Nanobody design against a Chloroflexota NUDIX domain-containing protein

Target sequence: MAGKRDFGMGQIVEAVSAGAIILREVEGKLKIALAQHQKSPDDWALPKGHVEPGETIEQTARREVYEETGLSNIQLIKYLGLVTRQSVRDTGVIQLKKIHYYLAYSPIGHSEELPTDAKFKGVAWFTPEEILALVPHKEDLTFLKEQLEPLFS

Starting nanobody, numbered sequentially rather than by an antibody scheme: QVQLVESGGGLVQAGGSLRLSCTASGYPFSKLPMAWYRQAPGKERELVAAINKNGRTLYADSVKGRFTISRDNTKNTVSLQMDSLKPEDTAVYYCNAKVWDRERYQPLEFWGQGTQVTVSS

This is the structural model for those sequences.
């Protein structure tokens, strides 16, 4: 049996997640949804979470959006792509996180916008300029600029 | 199968108060996010207030400070306390619940029959 491959005490742990970049037209401007974390009032993120057994990437995205923002019946427009992040722990373990994102639309007044996931307390809508200051991960910002360039020029 | 029954509607003078109640059955109530919507004649149904399973609430701007949504998990009820009522609050008020449908990967909605609230000048 091939044991764990140990490249000097390291191993690789993968996590696959899916989420969405959700657009809404507010007073003639396109805005993007961010979910607000419970623990910190300034801790905003694109809605996403882990793929569960038996789910497709699309099913995961719909479920995680609903759980983290309360947005229901979002209109998926297209698959945008994959963001990859990695880190190395003190133990030598490599954490590889793969996040699939869809582009979606959610009209005003269609949903309660109240998360069902206890880790989140709300959702808010931000202009592309505001997103640049609020989204914490550089990889996500690069992805947003690449995939939605007209909104960020 | 979720069943929702509203009560507490009626006629009230402007400035007055009413308390709506909705009893839910057919699903574990402590897991249900609950909401109140309303529909006035000739208008679209609109969200009034929502409360999630953790007790967090959201209100339409038009009712903030005047209406209070609450839940009682021991009685399987959600309530809407409506204070400082105005004629523009006149509508049929509907209780709503959503249950995640694992087969369709979207919420399945359930609605009560509605209760009339009429606010006179």
């Amino acid at each position: 049996m091939a044991g764990k491959r140990d490249f000097g005490m390291g191993q690789i742990v993968e996590a696959v997640s899916a989420g969405a970049i959700i657009l809404r037209e507010v007073e003639g401007k396109l805005k993007i949804a961010l979910a607000q974390h419970q623990k910190s009032p300034d801790d905003w993120a694109l809605p996403k979470g882990h793929v569960e057994p038996g789910e497709t990437i699309e099913q995961t995205a719909r479920r995680e959006v609903y759980e983290e923002t309360g947005l229901s019946n979002i209109q998926l427009i297209k698959y945008l792509g994959l963001v990859t992040r990695q880190s190395v722990r003190d133990t030598g373990v490599i954490q590889l996180k793969k996040i699939h994102y869809y582009l979606a639309y959610s009209p005003i007044g269609h949903s309660e916008e109240l998360p069902t996931d206890a880790k989140f307390k709300g959702v808010a809508w931000f202009t592309p300029e505001e997103i640049l200051a609020l989204v914490p991960h550089k990889e996500d910002l690069t992805f947003l600029k690449e995939q939605l360039e007209p909104l960020f020029s | 199968q979720v069943q929702l029954v509203e009560s507490g509607g009626g006629l009230v003078q402007a400035g007055g108060s009413l308390r709506l109640s909705c009893t839910a059955s057919g699903y574990p109530f402590s897991k249900l996010p609950m909401a109140w919507y309303r529909q006035a004649p000739g208008k679209e149904r609109e969200l009034v207030a929502a409360i999630n399973k953790n007790g967090r609430t959201l209100y339409a701007d038009s009712v903030k400070g005047r209406f209070t949504i609450s839940r009682d998990n021991t009685k399987n009820t959600v309530s809407l306390q409506m204070d400082s009522l105005k004629p523009e609050d006149t509508a049929v008020y509907y209780c709503n619940a959503k249950v995640w449908d694992r087969e369709r990967y979207q919420p399945l909605e359930f609605w009560g029959q509605g209760t009339q609230v009429t606010v006179s000048s």

Every structure and binding effect described here is a computational prediction, not a measurement.

1. The first variant was R56Y/L58K, in CDR2. Predicted verdict: a large gain. L58 had only grazed target E112, E113 and L114, whereas K58 hydrogen-bonded to the E112 backbone and formed a salt bridge with E113, a natural fit for an amine beside an acidic loop. Y56 kept the arginine's hydrogen bond to target Q38 and its packing on K121, but gave up contacts with L114 and the F120 backbone. Binder Y37, already hydrogen-bonded to target E112, now packed against it too. This comparison could not divide the credit between the mutations, and both entered the incumbent.

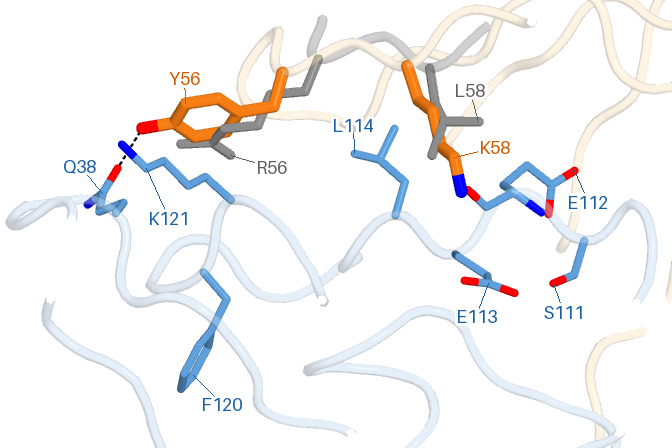
R56Y/L58K near target Q38, E112, E113, L114 and K121, with old side chains in gray, new ones in orange and target residues in blue. Only one of the repeated predictions is pictured each time, with dashes for its possible hydrogen bonds; some don't hold up in repeat predictions, and the text doesn't count them.

2. Judged against the incumbent, I51P/K58S conferred greatly diminished predicted binding. The variant could not be placed reliably on the target, so its contacts offered no explanation. I51 had only brushed target L114, but proline may have distorted the strand leading into CDR2, and serine was probably too short to replace the lysine's bonds. Either could have been responsible, and neither was kept.

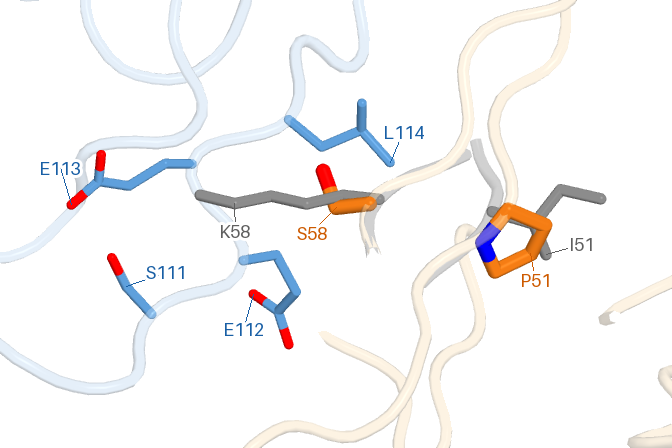
I51P/K58S laid onto the earlier design's pose, beside target S111, E112, E113 and L114.

3. With K58I alone, binding was expected to be poorer. Isoleucine packed against target E112 and L114 but could make neither the backbone hydrogen bond nor the salt bridge. Binder A35 and A50 also lost their contacts with E112. Hydrophobic contact appeared to be a poor substitute for the amine, and K58 stayed.

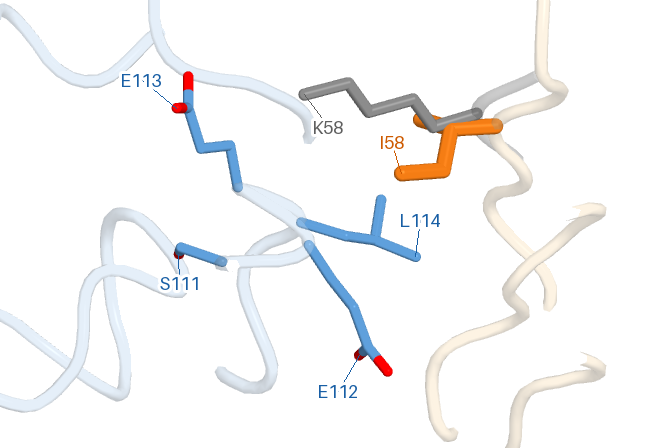
K58I beside target S111, E112, E113 and L114.

4. The Y56Q change seemed to do little to predicted binding. Glutamine preserved the hydrogen bond to target Q38 and the packing on K121, suggesting that the ring was dispensable. Elsewhere, binder K98 gained contact with target S72, while binder P33 and N54 lost theirs with target T116 and A118, respectively. The incumbent kept Y56.

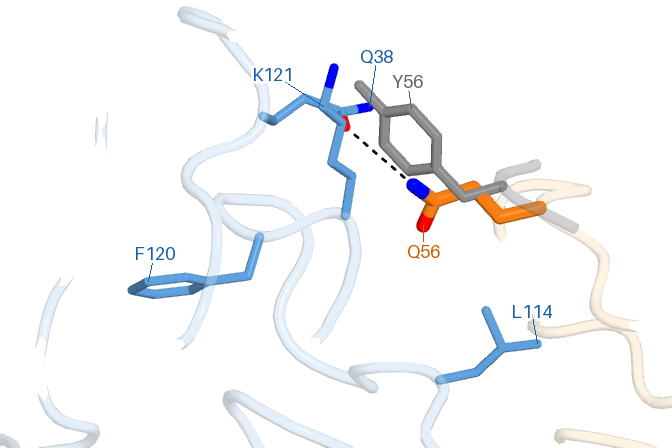
Y56Q among target Q38, L114, F120 and K121.

5. Next came R102K, in CDR3. Predicted verdict: neutral. Arginine had formed salt bridges with target E52 and E55, while lysine made no lasting contact. The arginine had also sat close to the like charge of target R63, which may have offset its attractions, and exposed salt bridges often contribute little. R102 remained.

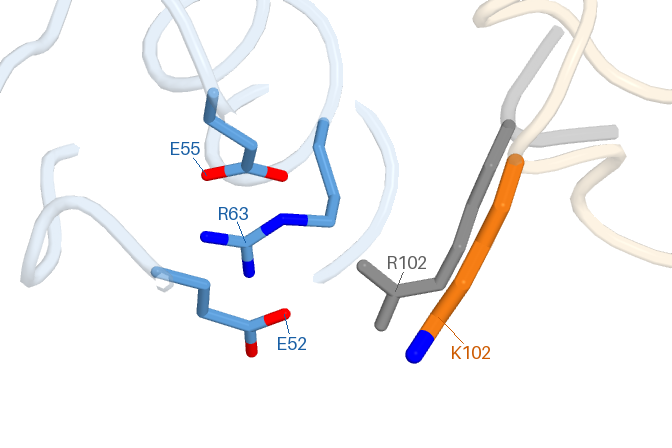
R102K near target E52, E55 and R63.

6. Set against the incumbent, W100F improved predicted binding. Phenylalanine packed on the same helical patch of the target as tryptophan had: R62, R63 and Y66. An aromatic ring suits such a surface, since it can lie against both arginine side chains and a tyrosine. The new contacts appeared nearby, as binder Y105 hydrogen-bonded to target E55 and packed on R63, and binder K98 reached target S72. The smaller ring may have let CDR3 settle more closely. This variant became the incumbent.

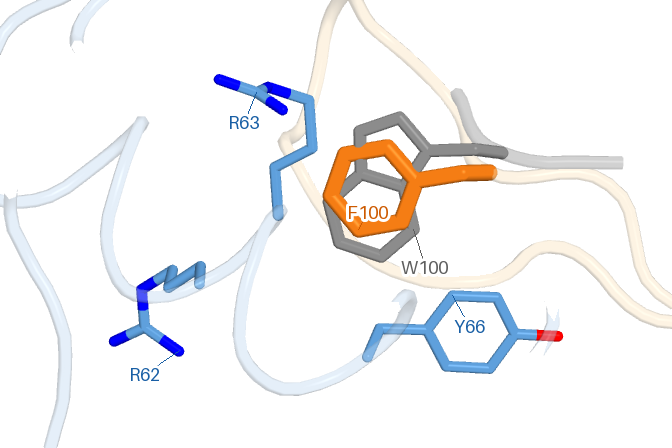
W100F against target R62, R63 and Y66.

7. With F100G, the model expected much poorer binding. Removing the side chain ended steady contact with target R62, R63 and Y66. Binder P33, N54 and Y56 also lost packing on target T116, A118 and K121, respectively, and new contacts between binder L47 and target G109 did not make up for it. The ring appeared to anchor the wider interface, although glycine may also have loosened the loop. F100 was retained.

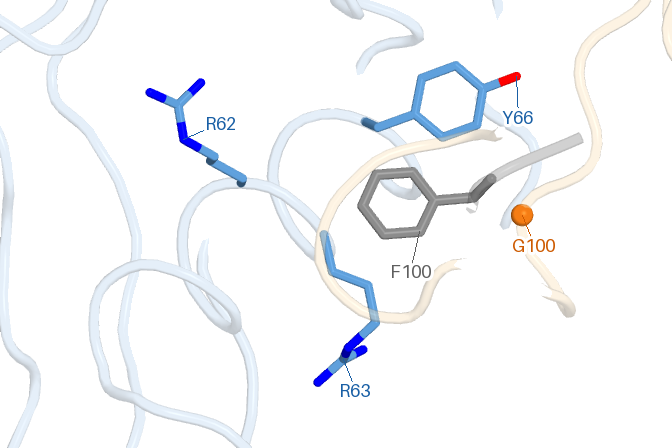
F100G facing target R62, R63 and Y66.

8. The K58L change, a return to the starting residue, seemed to hurt predicted binding. Leucine again made only glancing contact with target E112, E113 and L114, and both of the lysine's polar bonds disappeared. Because Y56 was still present, this reversion indicated that K58 contributed in its own right. The incumbent stood.

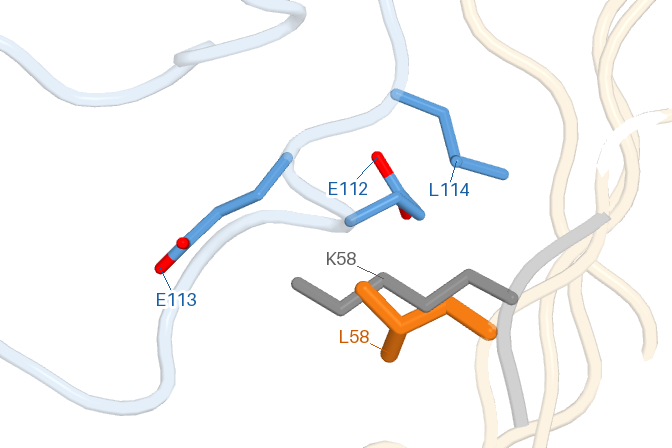
K58L beside target E112, E113 and L114.

9. K58Y was then evaluated. Predicted verdict: a large loss. No dependable binding arrangement emerged, leaving the cause uncertain. Tyrosine lacks the charge that had paired with target E113, and its rigid ring may have fitted poorly where lysine had reached the E112 backbone. The variant was discarded.

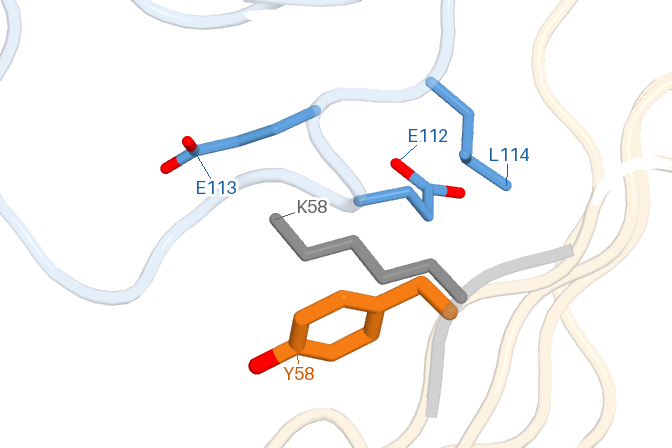
K58Y shown with target E112, E113 and L114.

10. Relative to the incumbent, P33G/Y105N weakened predicted binding. In CDR1, glycine gave up the proline's packing on target T116. In CDR3, Y105 had hydrogen-bonded to target E55 and packed on E55, Q59 and R63, whereas the shorter asparagine contacted only Q59 and R62. Binder N54 traded packing on target A118 for a hydrogen bond to the T116 backbone, binder Y56 left target K121, and binder K58 lost its salt bridge with target E113. The loss could not be assigned to either mutation alone, and both were dropped.

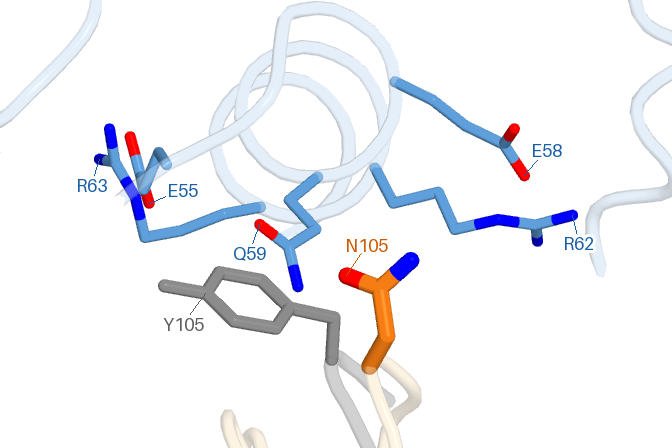
Y105N near target E55, E58, Q59, R62 and R63.

11. With Y56E, binding was predicted to be comparable. Like tyrosine and glutamine, glutamate hydrogen-bonded to target Q38 and packed on K121. Its negative charge produced no salt bridge with that lysine. The position appeared tolerant of quite different polar side chains, and Y56 stayed.

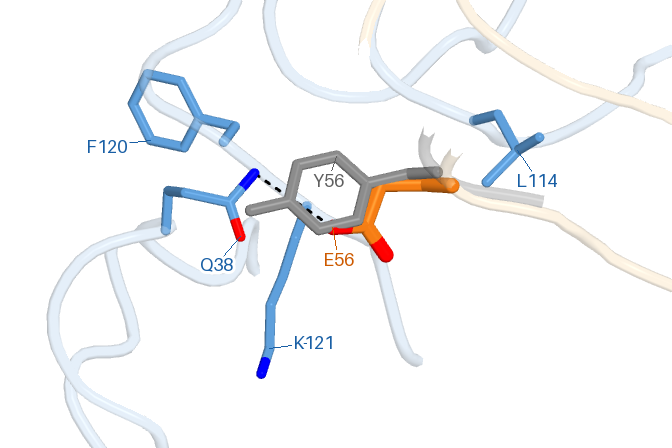
Y56E among target Q38, L114, F120 and K121.

12. The P33D change seemed to help predicted binding. In place of the proline's packing on target T116, aspartate hydrogen-bonded to target Y66, whose hydroxyl is a good partner for a carboxylate. Binder R102 also gained a salt bridge with target E67. The shifts at binder N54, Y56 and K58 seen with P33G/Y105N recurred, including the loss of the bridge to target E113. Since those shifts accompanied both a loss and a gain, the new bonds to Y66 and E67 were the likelier explanation. D33 joined the incumbent.

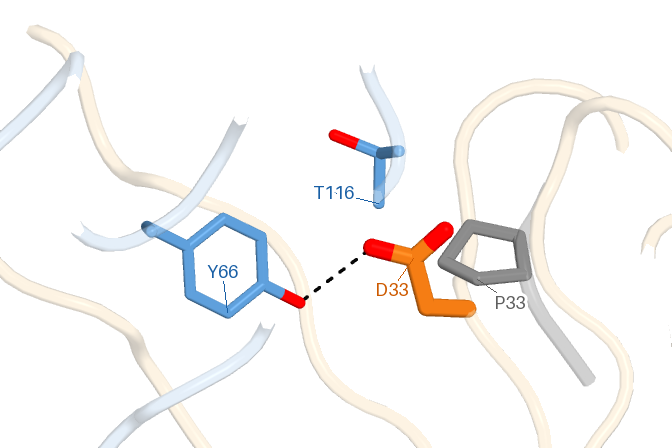
P33D with target Y66 and T116.

13. T57L, in CDR2, followed. Predicted verdict: neutral. Threonine and leucine alike only skimmed target L114, so the larger hydrophobic side chain apparently found nothing more to bury. T57 was kept.

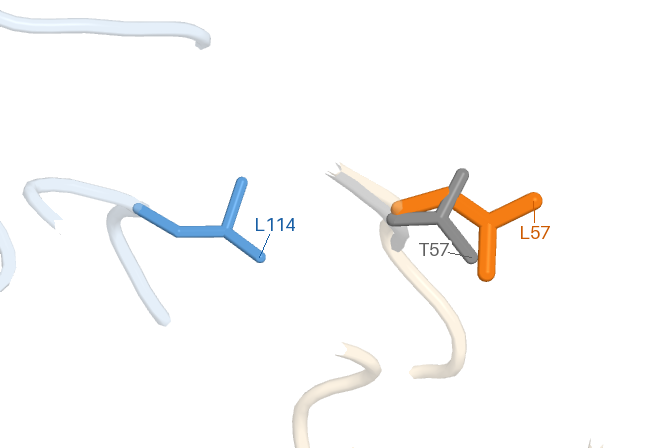
T57L near target L114.

14. Compared with the incumbent, F100L sharply reduced predicted binding. Leucine held on to target R63 but lost R62 and Y66. The salt bridge from binder R102 to target E67 and the hydrogen bond from binder Y105 to target E55 went as well. Taken with the tryptophan and glycine results, this suggested that the patch needed a broad, flat ring and that hydrophobicity alone was insufficient. F100 stayed.

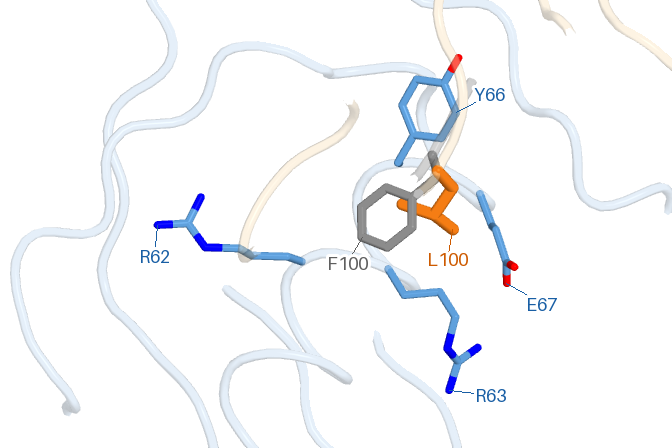
F100L facing target R62, R63, Y66 and E67.

15. With T57V/K98S, binding was expected to be poorer. Valine, like threonine, hardly engaged target L114. In CDR3, K98 had packed on target S72 and E112 and formed a salt bridge with E112, while serine made only marginal contact with target Y66 and E112. Binder E109 now lay near target E112, bringing two negative charges together. K98S was the likelier cause, given the indifference to T57L, but it was not tested alone. Neither mutation was adopted.

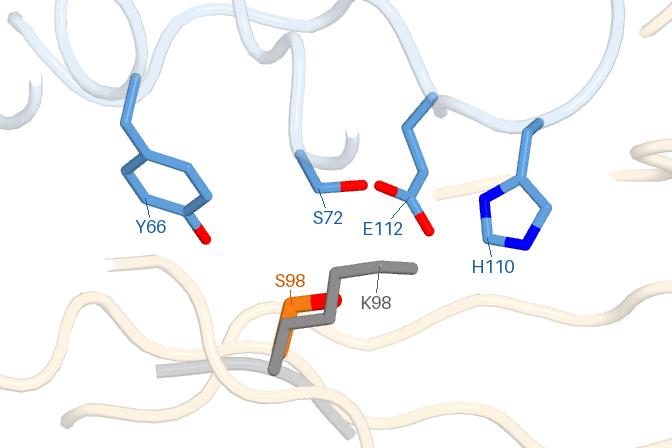
K98S near target Y66, S72, H110 and E112.

The best design overall was P33D/R56Y/L58K/W100F, which ranked far above the starting nanobody and had a confidently predicted interface.

Final sequence: QVQLVESGGGLVQAGGSLRLSCTASGYPFSKLDMAWYRQAPGKERELVAAINKNGYTKYADSVKGRFTISRDNTKNTVSLQMDSLKPEDTAVYYCNAKVFDRERYQPLEFWGQGTQVTVSS

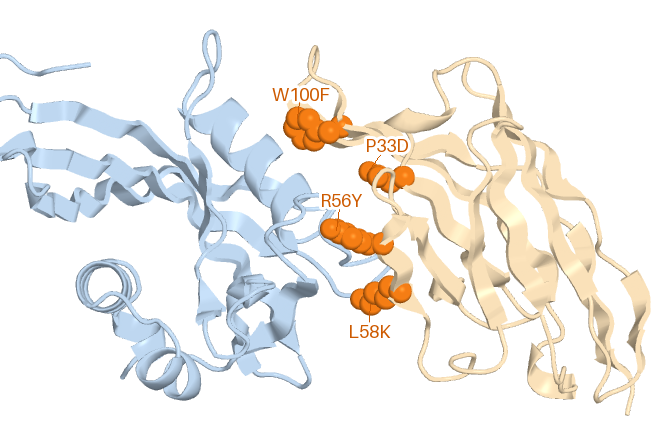
The final complex, with the target in pale blue, the binder in pale orange and side chains that differ from the start as orange spheres.

The predictions favored a binder that gripped two parts of this target. On the helix bearing target R62, R63 and Y66, they favored an aromatic residue at binder position 100, with phenylalanine ahead of tryptophan, and aspartate at position 33 to accept a hydrogen bond from Y66. Binder Y105 and P107 extended this contact, though neither was tested alone.

On the loop from target E112 to T116, they favored lysine at binder position 58. In the final design it hydrogen-bonded to the E112 backbone and packed on L114, without the earlier bridge to E113. The E112 side chain was held by a salt bridge from binder K98, probably worth preserving, and a hydrogen bond from Y37, with A35, L47 and A50 packed around it. Binder N52 and N54 hydrogen-bonded to the loop's backbone farther along.

Binder positions 56, 57 and 102 tolerated the single substitutions tried. The predictions argued against glycine or leucine at position 100 and against isoleucine, leucine or tyrosine at position 58. With less certainty about the individual mutations, they also disfavored I51P/K58S, P33G/Y105N and removal of the positive charge at position 98.